Fitting a minibinder to a PrcB family protein

This site mixes oily side chains with polar groups and exposed backbone. A binder must cover the first while repaying the others for any water it displaces. The target is a protease complex subunit PrcB family protein from Nonlabens sp., and the binder has 67 residues. All structures and binding effects here are computed, not measured.

Target: MNIVKEKSMIIDTEEKLKEFYTVLNATRSPGFETPKVDFTTQSVIVVAMGQKNTGGYSVSSPRYNLEQHTYEFYYIKPLPNALVTMSMTTPGIVILANQPAQHISIRVSEK

Starting binder: NPESEEEFIEVIVIAKDKNGSLIDKFPSTVSKSYSEEDRVKAARFQAAAMGIDGVSEKDIEVEVEDN

The predicted pose of the binder on its target:
């Protein structure tokens, strides 16, 4: 996803979503159109692991913690002896949340 | 409250060009509470995040199938 530093964020405006798509589209090909999102009822969650030297990294599907209003993610790493591609990657996940940004939080942990 | 019990499932995203030819096929995650329009929108987020190389967005159809 062209995000070289580890970070997570909740996108709460159309302007921020367009900026995010500018980053996604910047380096490799004609890009995707920015989807329309109603930020009064929805938000966009981005979890970026940062740049990795191999494949085999990913972010888990989220789990929603009702009591804490929190979307929970964990990192998935290749096993120590796994066969992986030896190329630079920028793994992460983008989630359309059915809640406005001010109602929710993100938690990211290592598995 | 449906929003308070949002549950995510794994799906298969199928990216096709404007002629219907397969470009890529990959697993993704959607909420059980998405409308069909939102399932497709979420799939496009995932395709963009993966940085599918050599593809123009105007030449892609994105379909979502359950596993």
């Amino acid at each position: 996803m062209n995000i070289v530093k580890e970070k997570s964020m909740i996108i709460d405006t159309e302007e921020k979503l367009k900026e995010f798509y500018t980053v996604l589209n910047a380096t490799r090909s004609p890009g995707f159109e920015t989807p329309k999102v109603d930020f009064t009822t929805q938000s966009v969650i981005v979890v970026a692991m940062g740049q990795k030297n191999t494949g085999g990294y990913s972010v888990s599907s989220p789990r929603y913690n009702l009591e804490q209003h929190t979307y929970e993610f964990y990192y998935i790493k290749p096993l120590p002896n796994a066969l992986v591609t030896m190329s630079m990657t920028t793994p992460g996940i983008v989630i359309l949340a059915n809640q406005p940004a001010q109602h929710i939080s993100i938690r990211v942990s290592e598995k | 409250n449906p929003e308070s019990e949002e549950e995510f499932i794994e799906v298969i995203v199928i990216a096709k060009d404007k002629n219907g030819s397969l470009i890529d096929k990959f697993p993704s995650t959607v909420s059980k509470s998405y409308s069909e329009e939102d399932r497709v929108k979420a799939a496009r987020f995932q395709a963009a995040a993966m940085g599918i190389d050599g593809v123009s967005e105007k030449d892609i159809e994105v379909e979502v199938e359950d596993n």

Each round makes swaps in the baseline, the best binder so far.

The binder's helical Ala49 touches target Met1 and shares a backbone hydrogen bond with it. Does A49W leave affinity intact? Yes, predicted affinity is about the same, and the baseline stays. Tryptophan reaches target residues including Ile3, Phe20 and Val94 and bonds to the Thr90 backbone. Losing Met1, and binder Gln46's hydrogen bond, may offset those gains.

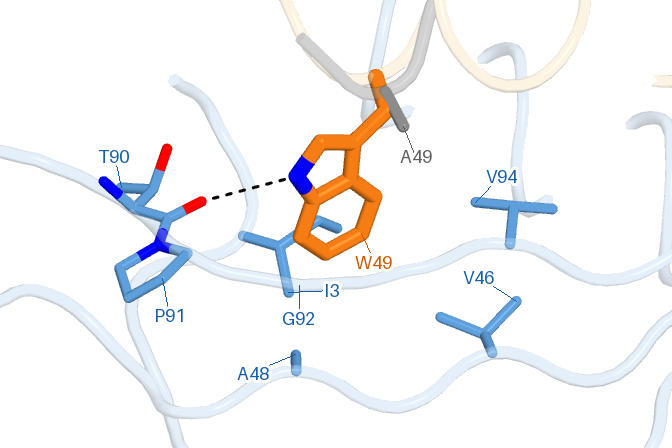
A49W near target Ile3, Thr90 and Val94, with the old side chain gray, the new one orange and target residues blue. These views use one predicted model apiece and draw its polar contacts as dashes; the description keeps to bonds found in a majority of the models.

On the same helix, Asp38 hydrogen-bonds to target Gln42, while Phe45 nestles among target Leu17, Tyr21, Pro35, Val37, Val44, Val94 and Leu96. How do D38Q and F45G affect the favourability of binding? It is predicted to fall sharply, with no reliable complex. Glycine probably leaves that hydrophobic pocket empty and loosens the helix, though either swap could contribute.

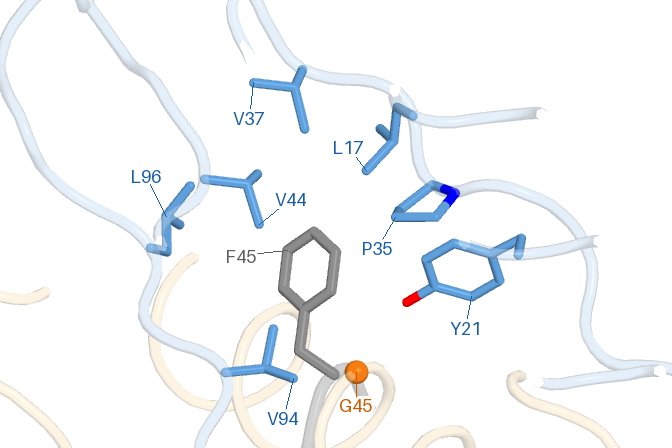
F45G amid target Leu17, Tyr21, Val44 and Val94.

What is F45Q alone, replacing the ring in that pocket, likely to do to binding? Likely diminish it greatly. The binder finds no convincing placement, presumably because an amide is costly to bury among oily side chains.

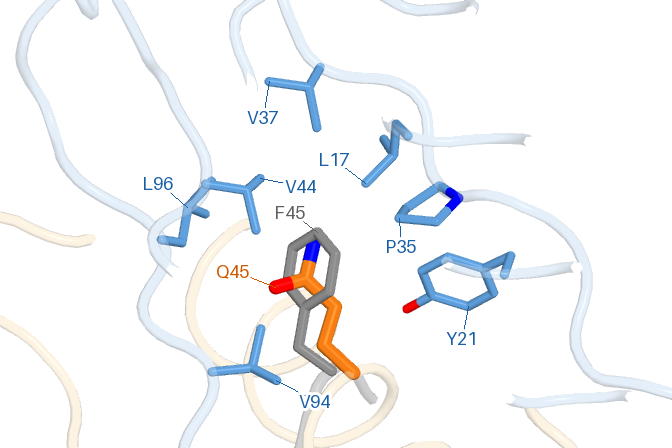
F45Q amid target Tyr21, Pro35, Val37 and Leu96.

The binder's neighbouring Gln46 hydrogen-bonds to the backbone of target Val94. Is Q46R a stronger or weaker binder than the baseline? Weaker, by prediction. Arginine loses the bond and only grazes target Gly92, suggesting that the shorter amide better suits this strand.

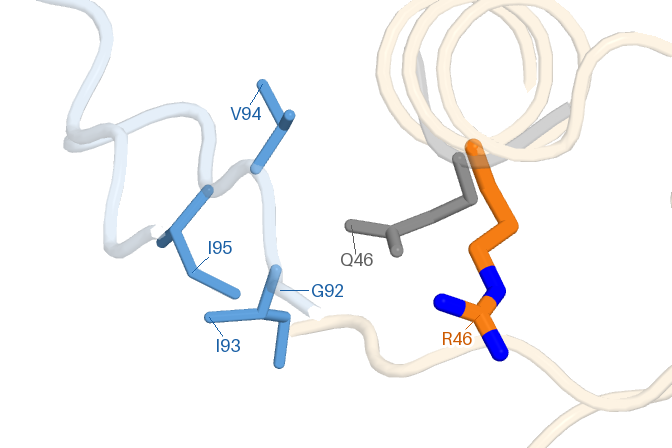
Q46R beside target Gly92 and Val94.

Binder Phe8, on a strand, contacts target Pro62, Tyr71 and Ile95. Binder Tyr34, in a loop, lies against target Leu96 and Asn98 and bonds to the Leu96 backbone. Does binding survive F8L with Y34F? Yes, it improves in the prediction, and both enter the baseline. Leu8 trades target Ile95 for Arg63 and Tyr64, while Phe34 keeps its neighbours without the hydrogen bond. The fit may be snugger, but neither swap can be credited separately.

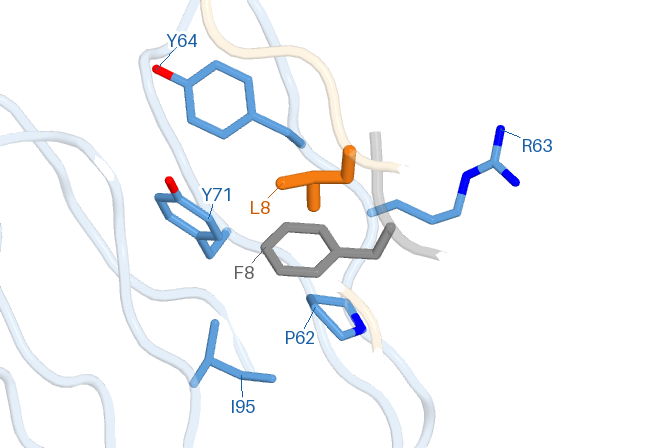
F8L beside target Pro62, Arg63, Tyr64 and Tyr71.

Binder Phe45 occupies the pocket, whereas loop residue Ser56 has no lasting target contact. Does F45Q with S56E weaken binding? Yes, the predicted loss is large, and the pose becomes uncertain. The earlier result for F45Q suggests that it suffices to explain this.

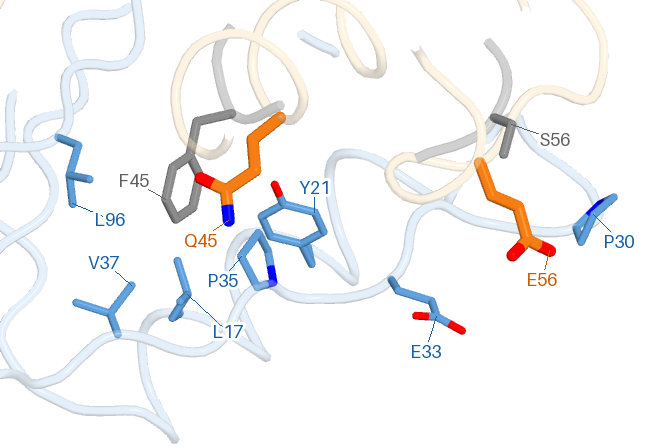
F45Q and S56E laid onto the earlier design's pose, with target Tyr21, Pro30, Glu33 and Pro35.

Ser31, on the binder's second strand, touches target Asn98. Does S31N leave affinity intact? Yes, computed affinity barely moves, and the baseline stays. Asparagine keeps the contact, so either small polar residue seems acceptable.

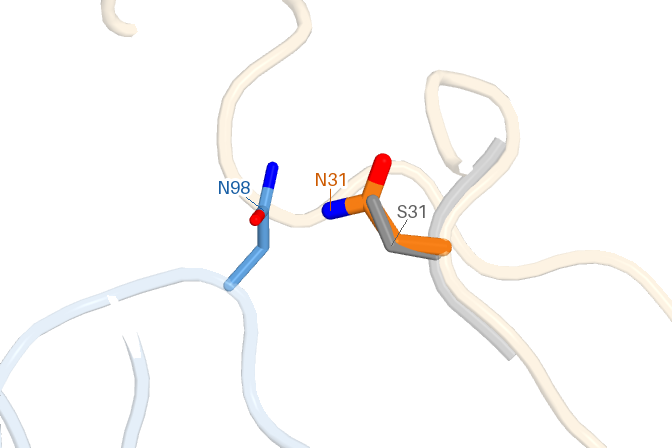
S31N beside target Asn98.

Binder Glu6, in a loop, touches target Tyr64 and hydrogen-bonds to Tyr71, while helical Ala42 meets target Leu96. How does the favourability of binding respond to E6D with A42M? It goes down steeply in the model. Asp6 keeps its partners and adds a bond to the target's Asn98 backbone, and Met42 reaches target Ile95. However, binder Phe45 loses target Leu96, so methionine may be crowding the helix.

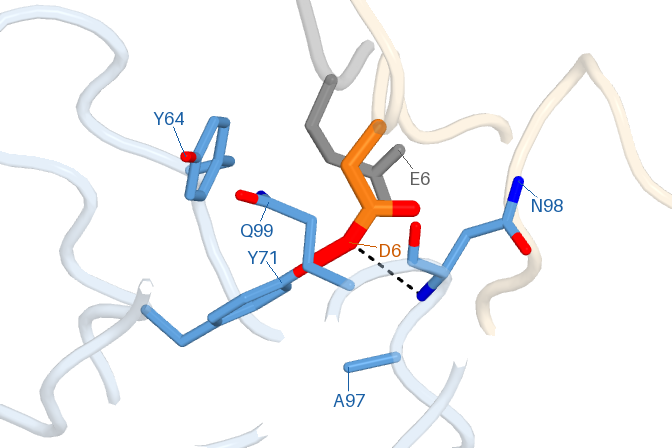
E6D beside target Tyr64, Tyr71 and Asn98.

Binder Phe45 sits in the pocket, and loop residue Glu57 has no stable partner. What are F45L and E57R likely to do to binding? Likely nothing much, and the baseline stays. Leucine loses target Leu17 and Val37 but keeps the rest of the pocket, while Arg57 stays unengaged. Hydrophobic character apparently matters more here than aromaticity.

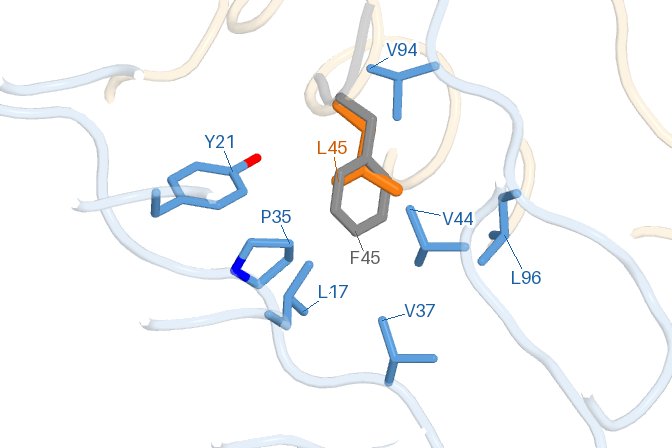
F45L amid target Tyr21, Pro35, Val44 and Val94.

Binder Leu8 rests by target Pro62 and Tyr71, and Phe45 still holds the pocket. Is the L8F, F45K variant stronger or weaker? It is predicted to be far weaker, with no dependable docking. The starting binder accommodated Phe8, so burying lysine's charge is the likelier cause.

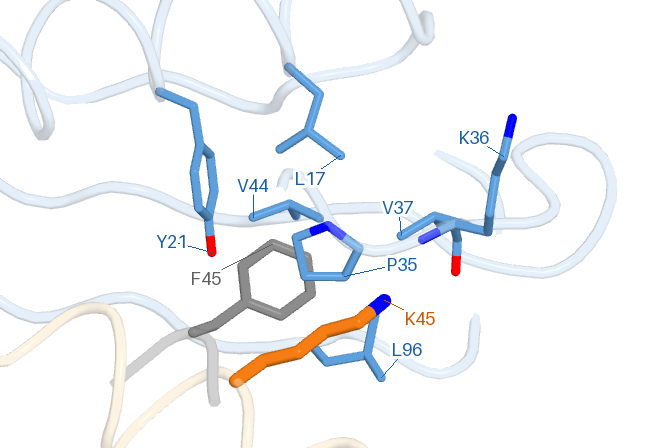
F45K laid onto the earlier design's pose, amid target Leu17, Tyr21 and Val44.

Binder strand residues Ser28 and Asp66 make no persistent contact with the target. Does binding survive S28L with D66E? Yes, predicted binding improves, and both are carried forward. Neither new residue engages the target, so contacts do not explain the gain. Both may suit a strand better and steady the fold.

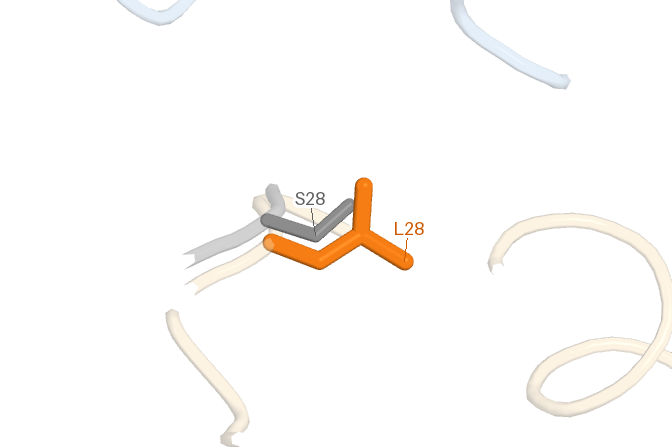
S28L, with no target residue near enough to draw.

The binder's helical Ala47 just brushes target Phe32. Does A47L weaken binding? No, it is predicted to strengthen it, and joins the baseline. Leucine itself only skims target Arg28 and Phe32. However, binder Ala48 gains a backbone hydrogen bond to target Arg28, and binder Ile60 meets Phe32, although a salt bridge to Arg28 is lost. The benefit may come from reseating these neighbours.

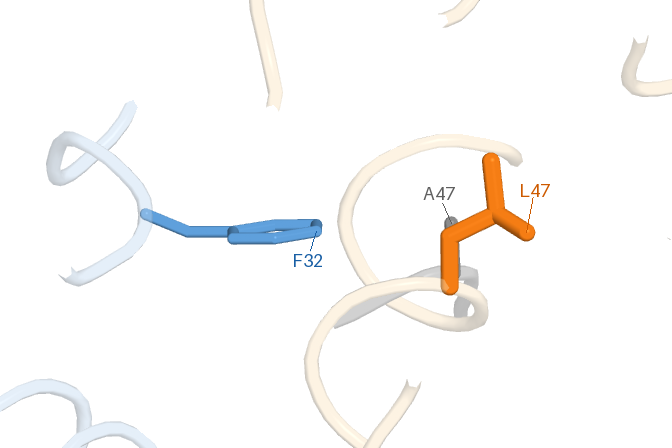
A47L near target Phe32.

Binder Phe34 covers target Leu96 and Asn98, while helical Lys41 touches target Pro35 and Leu96 and bonds to the Lys36 backbone. Do F34L and K41Y leave affinity intact? No, predicted affinity drops. Leu34 keeps its partners, but Tyr41 retains only Pro35. The lost lysine bond or the smaller residue at 34 could be responsible.

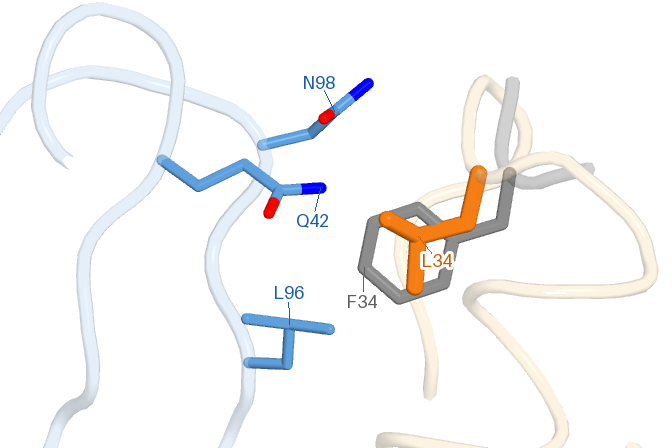
F34L near target Gln42, Leu96 and Asn98.

Binder Glu3, in a loop, has no regular partner, while Phe34 lies over target Leu96 and Asn98. How is the favourability of binding affected by E3N with F34T? The computation has it going down. Asn3 remains unengaged, and Thr34 hydrogen-bonds to target Asn98 but leaves Leu96. That bond seems a poor exchange for hydrophobic cover.

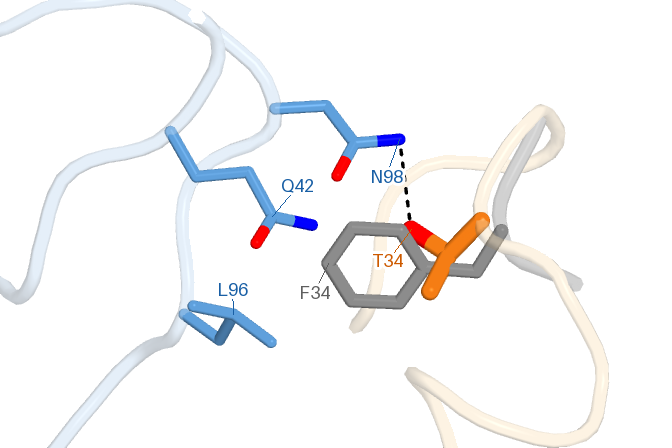
F34T near target Gln42, Leu96 and Asn98.

Binder Glu6 touches target Tyr64, and Phe45 fills the pocket. What are E6I and F45W likely to do to binding? Likely diminish it severely, as no trustworthy complex emerges. Tryptophan may be too large for the pocket, although the loss of Glu6 could also matter.

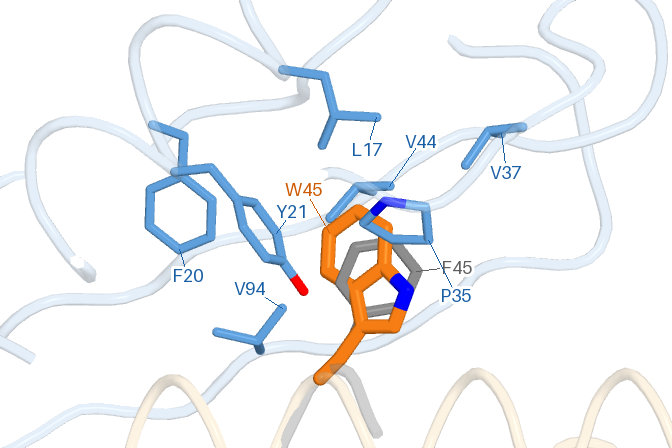
F45W amid target Leu17, Phe20, Tyr21 and Val94.

Binder Ala42 meets target Leu96, and loop residue Ile60 touches target Phe32. Is the A42W, I60S variant stronger or weaker? Much weaker, the model suggests. Trp42 adds target Ile95, but Ser60 disengages, binder Asp38 loses its bond to target Gln42, and binder Phe45 loses target Leu17. As with methionine, bulk at 42 may displace the helix, though neither case isolates it.

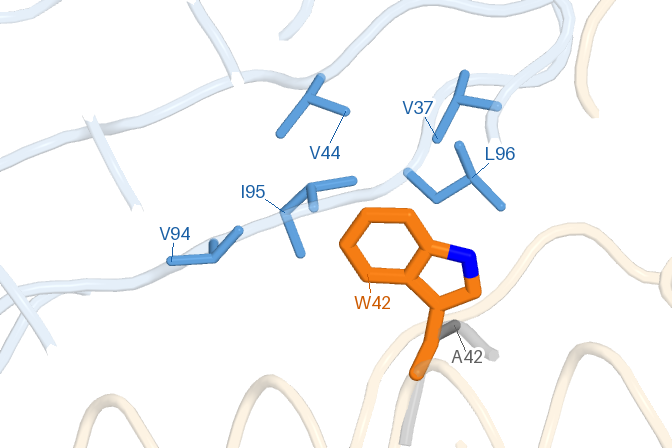
A42W near target Val94, Ile95 and Leu96.

Binder Phe34 and Lys41 both touch target Leu96, and the lysine bonds to the target's Lys36 backbone. Does binding survive F34T with K41L intact? No, it is expected to weaken. Thr34 again trades Leu96 for a bond to target Asn98, while Leu41 keeps target Pro35 and Leu96 but loses its hydrogen bond. Both changes plausibly cost something.

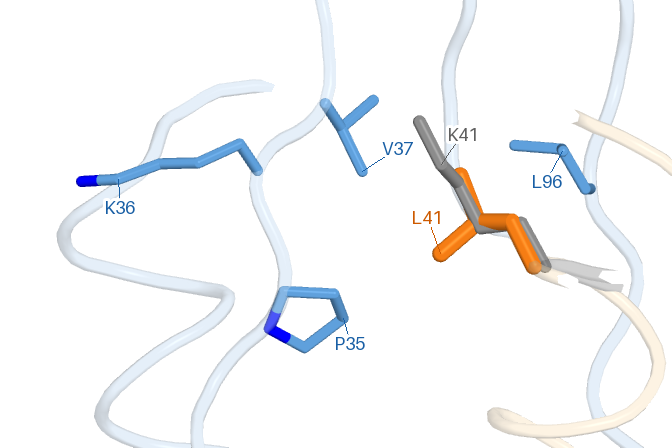
K41L near target Pro35, Lys36 and Leu96.

The best design carries F8L, S28L, Y34F, A47L and D66E, and is predicted to bind far better than the start, with a confidently modelled interface.

Final binder: NPESEEELIEVIVIAKDKNGSLIDKFPLTVSKSFSEEDRVKAARFQLAAMGIDGVSEKDIEVEVEEN

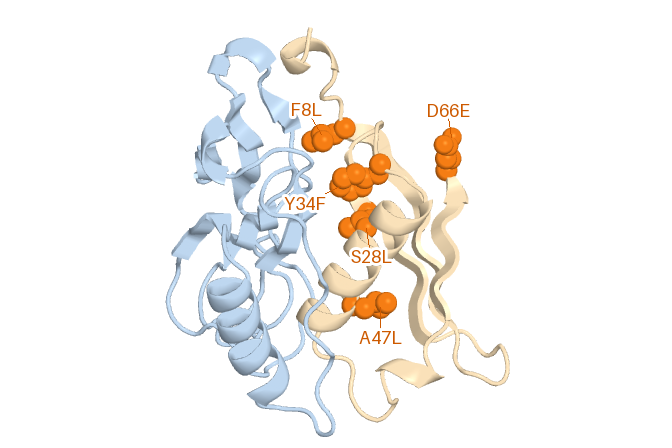
The final complex, with the target pale blue, the binder pale orange and changed side chains as orange spheres.

The predictions favor a medium-sized hydrophobic anchor at binder position 45, phenylalanine or perhaps leucine, in the pocket around target Tyr21, Val44 and Val94. They disfavor glutamine there, and probably glycine, lysine and tryptophan. Around it they favor Gln46 and Lys41 for bonding to target backbone, a small residue at 42, and Phe34 over target Leu96. Leu8 appears to suit the patch around target Tyr64, and Leu47 the edge near target Phe32, while binder Leu28 and Glu66 may help indirectly. Much of this rests on paired swaps. The changes to avoid are those that bury polar groups in the pocket, crowd the helix or give up its bonds to the target's backbone, since extra contacts alone do not ensure better predicted binding.